Mutating an antibody Fv against an archaeal cold-shock protein

The target was the archaeal cold-shock DNA-binding domain-containing protein CspA: MPQGTVKWFNRVKGFGFIEKEDGNDVFVHKSDVSGTIDEGDEVEYELGESPDGRACATNVSKVE

We started from this Fv, numbered sequentially along each chain: VH: QVQLVQSGAEVKKPGASVKVSCKAFGYTSTGEEMHWVRQAPGQGLEWVGWIDLSDGTTNYAQKFQGRVTMTRDTSISTAYMELSRLRSDDTAVYYCARANIYYYFSDIWGQGTMVTVSS VL: DIQMTQSPSSVSASVGDRVTIACRASESVRELLNWYQQRPGKAPQLLIYAASTLQSGVPSRFSGSGSGTDFTLTINSLQPEDFATYYCQQGGGTEDTFGGGTKLEIK

Co-folded model of the target and the binder:
Amino acid sequence: MPQGTVKWFNRVKGFGFIEKEDGNDVFVHKSDVSGTIDEGDEVEYELGESPDGRACATNVSKVE
Amino acid sequence: QVQLVQSGAEVKKPGASVKVSCKAFGYTSTGEEMHWVRQAPGQGLEWVGWIDLSDGTTNYAQKFQGRVTMTRDTSISTAYMELSRLRSDDTAVYYCARANIYYYFSDIWGQGTMVTVSS
Amino acid sequence: DIQMTQSPSSVSASVGDRVTIACRASESVRELLNWYQQRPGKAPQLLIYAASTLQSGVPSRFSGSGSGTDFTLTINSLQPEDFATYYCQQGGGTEDTFGGGTKLEIK
């Protein structure tokens, strides 16, 4: 699975961005995260789409 | 095709409460939020709060904390906003709007409900 | 709480002109900046989300740019139906704050 770094995370709304290895960001919502994540965390993820077809990270979890 | 239909106009006296409904038709998505936004005559848009339609979690603007209650009845696809202890500066059109939890934009708006508060 | 400053408050322009509307956030909202059009007597309609992505069905003469704190909405080749008030809205804070609006009048 691709790995990235949580660049920013809004804890109230439960969303943020993951910086991919290519330097580009991908959106993540807490509903696609196993456990919790915060700014600076290393994560693994899949590239996917929201229900309305927008790019987002799915199956997101912290790398241990 | 998704449509939000709101309850009709209300005229209230100061100190009363109002409860506005917002019924969704043609809804095919889940995990969305219903936002409430108001607009006083001749003024801009003011966010009131949102309710998560799946679990009922709410987030209210601090200005309305303690006076607003948002609820939903999933069995009839309807969200509600109740505003209590009304005052004349609560006179506004109240909109419901579906918000996408991915990127937090509001893509479907109800027609608006005029609430007039006068003595 | 994130404040949104929108400028100008009003603008008059002719059909065919290019109009630019600015929105500034008091702190970074990343790309979570949306633009709405509100025609007189109507509910707002989404034009642009995530700073620069056009909503389906919105004419390509509309564009958005910016990130962080400074954002712009540009209308190229202004049309008569573009007479409306435009609002920015941020989704990055704990509350969803709107800009004060820009009324666009067509000469």

Every structure and change in binding described here came from a computational model, and none was measured.

The first variant changed VH Tyr104 to Val and VL Gly91 to Tyr, in a starting design with no reliable pose on the target. It was predicted to bind about as avidly as that parent sequence. Its pose was also uncertain, and the parent stayed.

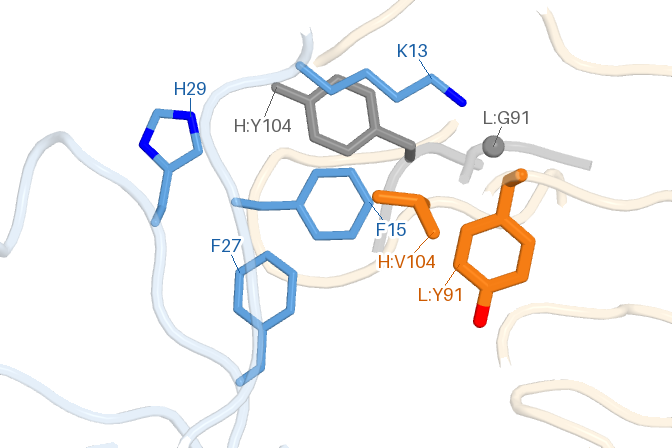
VH Tyr104 to Val and VL Gly91 to Tyr near target Lys13, Phe15, Phe27 and His29, with old side chains gray, new ones orange and target residues blue. The close-ups each come from a single predicted structure, whose polar contacts are dashed; a bond that most other predictions lack is treated as absent in the text.

Next came VH Asn100 to His and VL Gly93 to Trp, again with no known contacts to lose. Neither parent nor variant emerged as the better predicted binder. The pose remained unsettled, and both mutations were dropped.

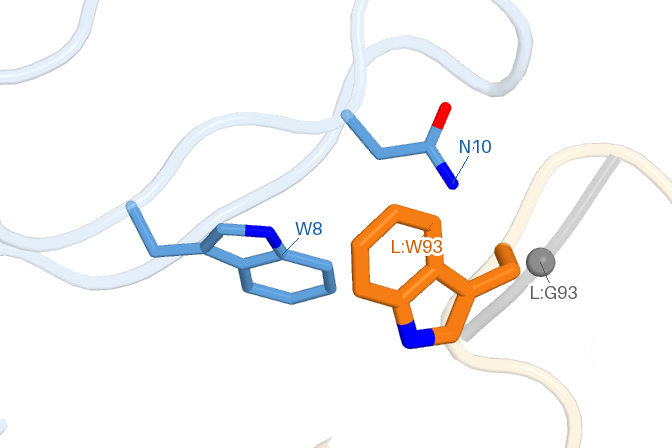
VL Gly93 to Trp, with target Trp8 and Asn10.

Then VH Trp50 went to Gln and VL Arg30 to Trp. Here binding was expected to be stronger, and this became the parent sequence. A defined pose appeared, with VL Trp30, in CDR-L1, against target Lys7, Trp8 and Phe17, and VH Gln50 grazing target Lys13. That aromatic patch plausibly suited a hydrophobic partner, though either mutation could have helped.

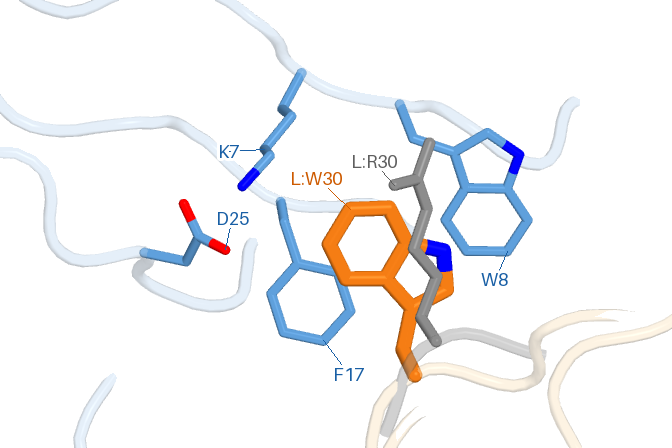
VL Arg30 to Trp, with target Lys7, Trp8, Phe17 and Asp25.

The following variant took VH Tyr102 to Arg and VL Gly93 to Asp. The tyrosine, in CDR-H3, had rested on target Phe27, His29, Ser50 and Pro51 and hydrogen-bonded to Ser31 and Asp32, while the glycine's backbone bonded to target Asn10 and Lys13. The pair weakened predicted affinity. The pose became unreliable, perhaps because charges had disrupted two anchoring points.

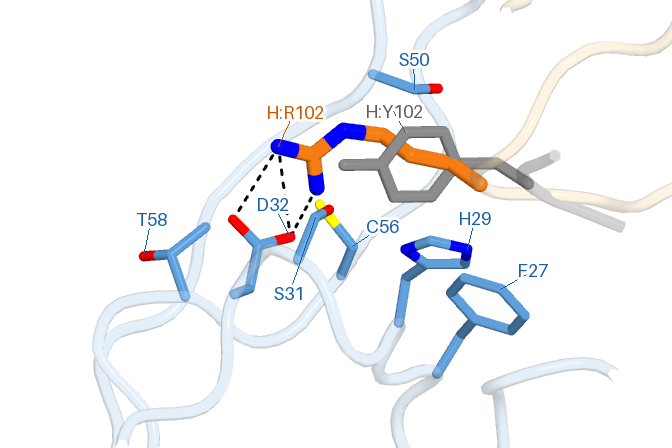
VH Tyr102 to Arg, with target Phe27, His29, Ser31 and Asp32.

Three mutations came together next: VH Ile101 to Arg, VL Trp30 to Tyr and VL framework Tyr49 to His. The old residues had touched target His29, the aromatic patch and target Arg54, respectively. This binder was expected to bind about as avidly as the parent, which was retained. Each replacement kept its main partners, and a new hydrogen bond from VH Arg101 to target Ser31 merely replaced one from VH Tyr102.

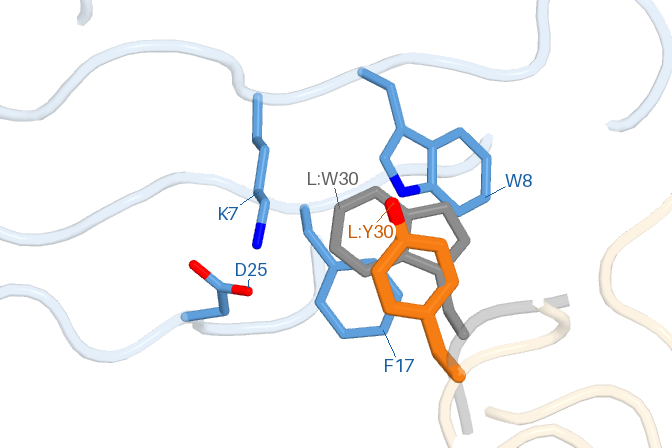
VL Trp30 to Tyr, with target Lys7, Trp8 and Phe17.

Within CDR-L1, VL Trp30 then went to Asp and VL Leu32 to Asn. The tryptophan had covered the aromatic patch, and the leucine target Phe15. Of the two designs, the better predicted binder was the parent. The variant could not be placed with confidence, suggesting that small polar groups served this surface poorly.

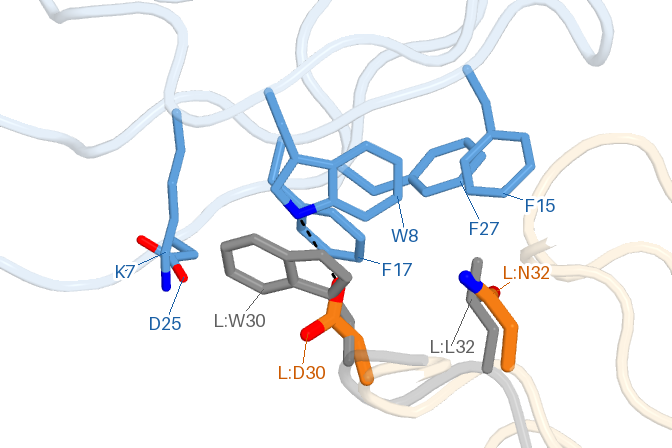
VL Trp30 to Asp and VL Leu32 to Asn, with target Trp8, Phe15, Phe17 and Phe27.

Another variant changed VH Glu32 to Asp and VH Asn100 to Ser. The glutamate had no lasting contact, and the asparagine hydrogen-bonded to target Asp52. Expected binding was on par with the parent's, so the parent stayed. VH Asp32 remained unengaged and VH Ser100 only brushed target Asp52, so that bond seemed dispensable.

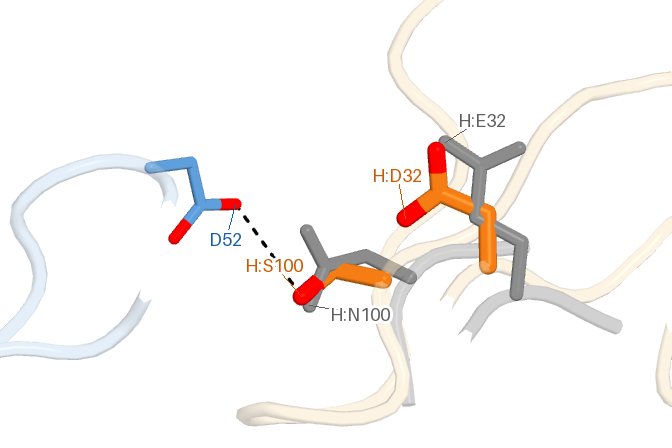
VH Asn100 to Ser and VH Glu32 to Asp, with target Asp52.

Then came VH Tyr104 to Gln and VL Trp30 to Met. The tyrosine had touched target Lys13 and Phe15 and bonded to the Lys13 backbone, while the tryptophan lay on the aromatic patch. These mutations improved predicted affinity and were carried forward. VL Met30 kept the tryptophan's partners, and VH Gln104 kept only target Phe15. VL Glu31 now reached target Phe17, and VL Leu32 target Trp8, so slimmer side chains may have let CDR-L1 settle closer.

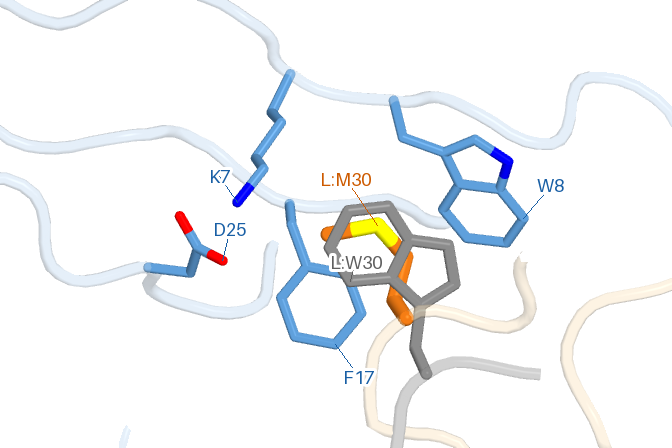
VL Trp30 to Met, with target Lys7, Trp8 and Phe17.

From there, VH Asn100 went to Asp and VH Tyr103 to Phe. The asparagine had bonded to target Asp52, and the tyrosine had lain against target Phe27 and Arg54, bonding to the Ala55 backbone. This variant was predicted to bind less avidly than the parent. Both hydrogen bonds vanished, and VH Phe103 held only target Arg54. The missing hydroxyl, repulsion between aspartates, or both could have been responsible.

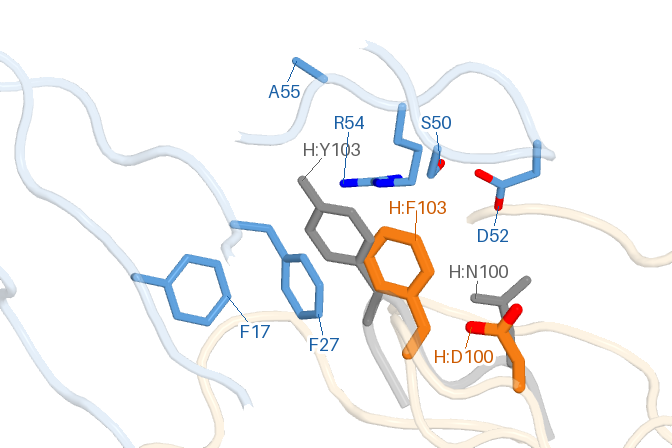
VH Tyr103 to Phe and VH Asn100 to Asp, with target Phe27, Asp52, Arg54 and Ala55.

The next variant returned VH Gln104 to Tyr and VL Met30 to Arg, at sites touching target Phe15 and the aromatic patch. Between parent and variant, the prediction favored the parent. The tyrosine regained its contacts. VL Arg30 formed a salt bridge with target Asp25 but sat near target Lys7, where like charges probably repelled. This variant differed from the start only by VH Gln50, so that mutation sufficed for a defined pose.

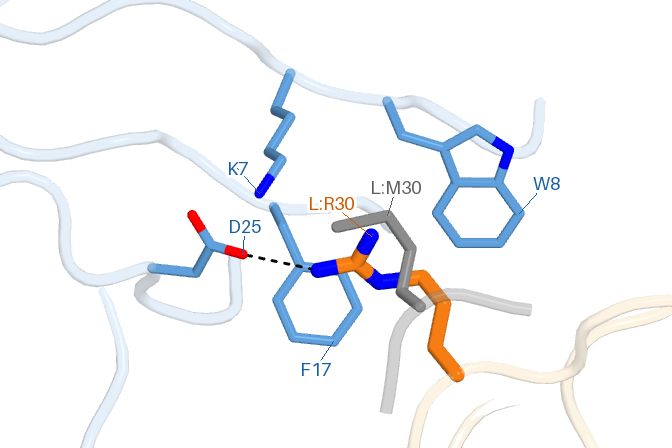
VL Met30 to Arg, with target Lys7, Trp8, Phe17 and Asp25.

VH Tyr103 to Val was then paired with VL Met30 to His, replacing the partners of target Phe27, Arg54 and Ala55 and of the aromatic patch. Binding was expected to be weaker than the parent's. The valine touched only target Arg54 and the histidine only target Trp8, so lost coverage of the target's phenylalanines was a likely cause.

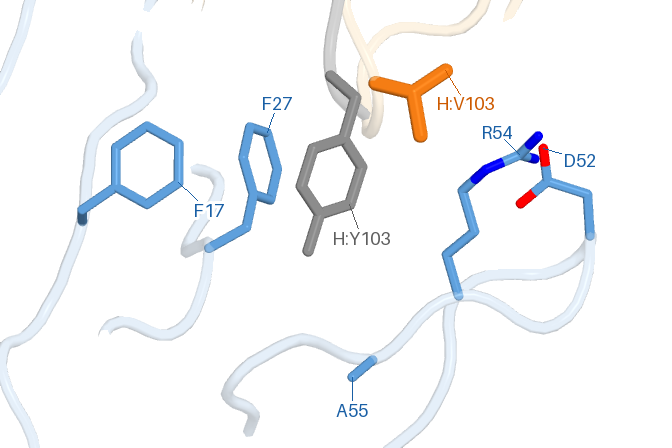
VH Tyr103 to Val, with target Phe27, Arg54 and Ala55.

Next were VH Asn100 to Lys, VH Ile101 to Val and VL Gly92 to Phe, at positions contacting target Asp52, His29 and Asn10, respectively. Together they raised predicted affinity, giving a new parent sequence. The lysine formed a salt bridge with target Asp52, and the valine stayed on target His29. The phenylalanine, in CDR-L3, kept the backbone bond and added a ring against target Trp8. Both charge pairing and aromatic packing may have contributed.

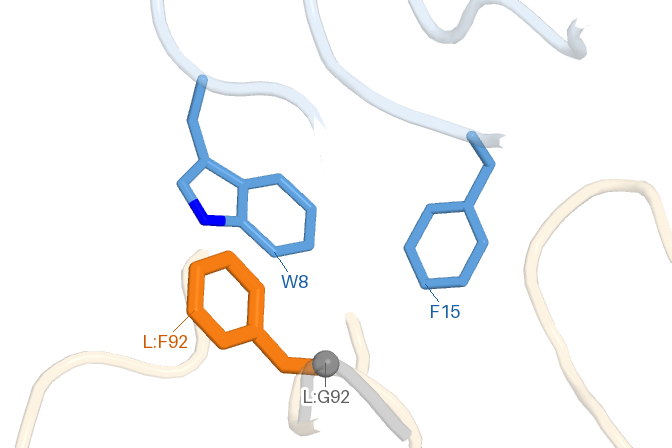
VL Gly92 to Phe, with target Trp8 and Phe15.

In the second CDR of each chain, VH Asn59 went to Tyr and VL Thr53 to Tyr. The asparagine had touched target Val12, and the threonine had hydrogen-bonded to target Arg54. This binder was predicted to bind more avidly, and it became the parent. VH Tyr59 lay across target Val12 and Lys13 and bonded to the Val12 backbone, while VL Tyr53 leaned on target Arg54. VH Gln50 and VL Thr94 gained bonds to target Lys13. The larger rings probably broadened the interface.

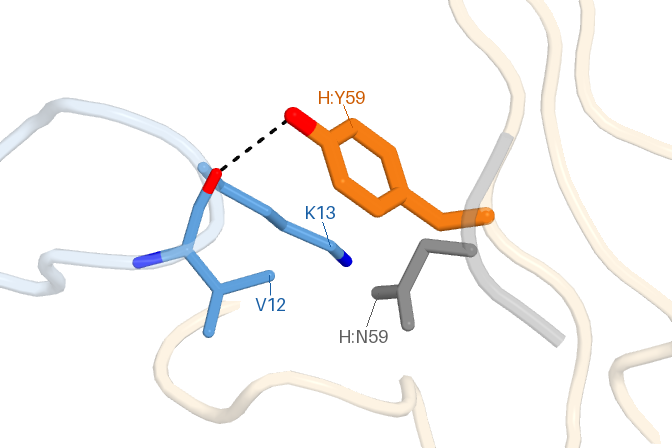
VH Asn59 to Tyr, with target Val12 and Lys13.

Then VH Tyr103 went to Trp and VL Leu32 to Phe. Both old residues had touched target Phe17 and Phe27, and the tyrosine had bonded to the target backbone at Phe27 and Ala55. The better predicted binder was the parent, by far. VL Phe32 kept the leucine's partners, but VH Trp103 retained only target Arg54. Two enlarged side chains may have crowded the same surface.

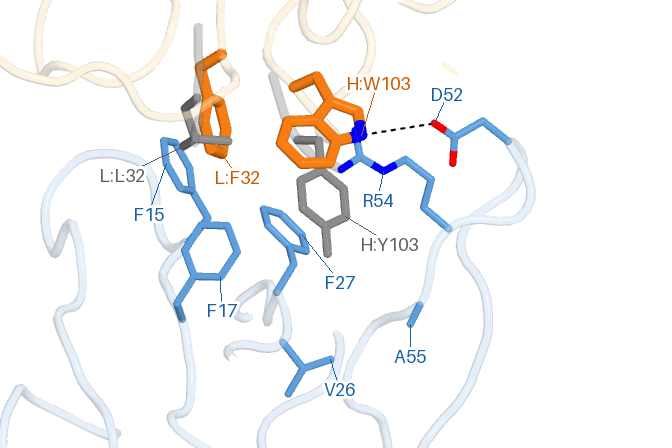
VH Tyr103 to Trp and VL Leu32 to Phe, with target Phe15, Phe17, Phe27 and Arg54.

Another variant combined VH Tyr59 to Asn with VL Gly93 to Ala. The tyrosine had covered target Val12 and Lys13, and the glycine's backbone had bonded to that lysine. Expected binding was about level with the parent's, and the parent stayed. The alanine kept its bond, while the asparagine touched only target Val12. This hinted that VL Tyr53 mattered more in the earlier gain, unless the alanine masked a loss.

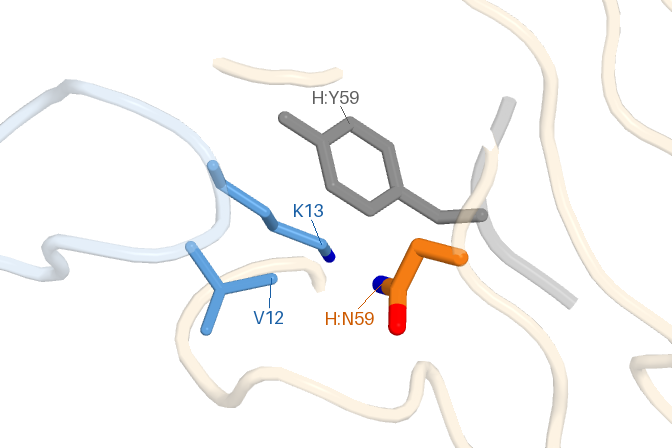
VH Tyr59 to Asn, with target Val12 and Lys13.

VH Tyr103 to Trp was tried again over target Phe17 and Phe27, now with VL Gly91 to Ser, a position that skimmed target Phe15. The pair lowered predicted affinity. The serine added no contact, and the tryptophan kept the packing but lost the bond to the target's Phe27 backbone, a possible cause. The smaller penalty here suggested that VL Phe32 had worsened the earlier drop.

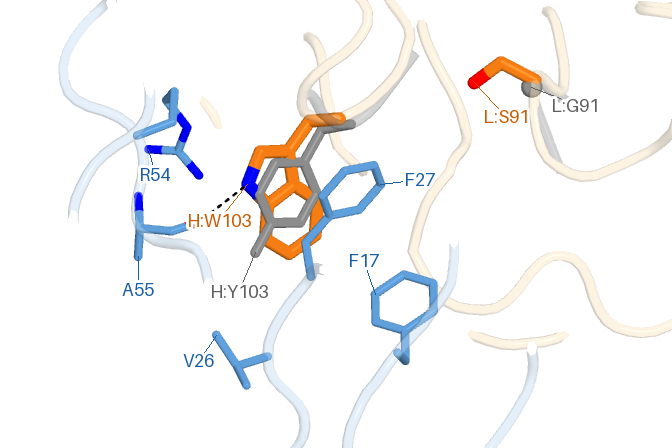
VH Tyr103 to Trp and VL Gly91 to Ser, with target Phe17, Phe27, Arg54 and Ala55.

Next, VH Gln50 went to Trp and VH Lys100 to Asp. The glutamine had hydrogen-bonded to target Lys13, while the lysine by now only grazed target Asp52. This variant was predicted to bind far less avidly than the parent. VH Trp50 pressed on target Val12 and Lys13, apparently displacing VH Tyr59, which lost its hydrogen bond. VH Asp100 gained a salt bridge to target Arg54 but sat near target Asp52, probably repelling it.

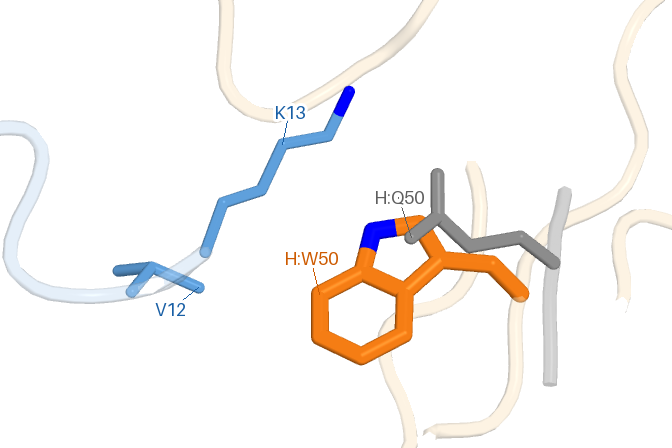
VH Gln50 to Trp, with target Val12 and Lys13.

The best design overall carried VH Gln50, Tyr59, Lys100, Val101 and Gln104, with VL Met30, Tyr53 and Phe92: VH: QVQLVQSGAEVKKPGASVKVSCKAFGYTSTGEEMHWVRQAPGQGLEWVGQIDLSDGTTYYAQKFQGRVTMTRDTSISTAYMELSRLRSDDTAVYYCARAKVYYQFSDIWGQGTMVTVSS VL: DIQMTQSPSSVSASVGDRVTIACRASESVMELLNWYQQRPGKAPQLLIYAASYLQSGVPSRFSGSGSGTDFTLTINSLQPEDFATYYCQQGFGTEDTFGGGTKLEIK

It was predicted to bind far better than the start, with moderate confidence in the modelled interface.

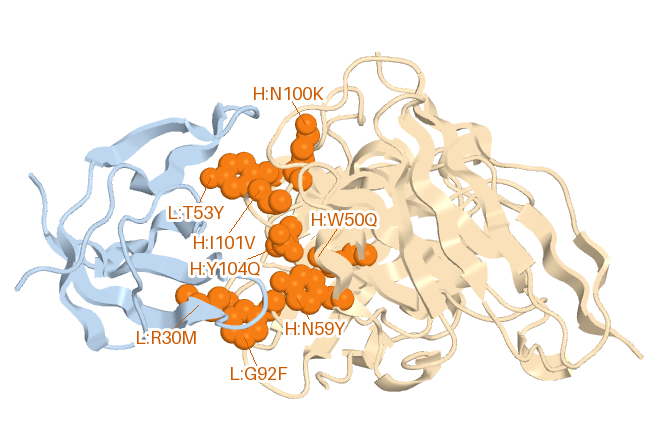
The final complex, with the target pale blue, the binder pale orange and side chains that differ from the start as orange spheres.

So what did this target want? The predictions favored tyrosines at VH 102 and 103, pairing ring packing around target Phe27 with hydrogen bonds. They favored hydrophobic cover for target Trp8, Phe15 and Phe17, supplied by VL Met30, Leu32 and Phe92. Around that core, the preferred designs offered target Arg54 the rings of VL Tyr49 and Tyr53 and the charge of VL Glu31, and met target Lys13 with VH Gln50, VL Asp96 and the CDR-L3 backbone.

Because mutations came in groups, the warnings were tentative. The predictions went against variants that replaced either central tyrosine, put a charged residue or histidine at VL 30, made VL 32 polar or bulkier, restored tryptophan at VH 50, or placed an acid at VH 100 beside target Asp52.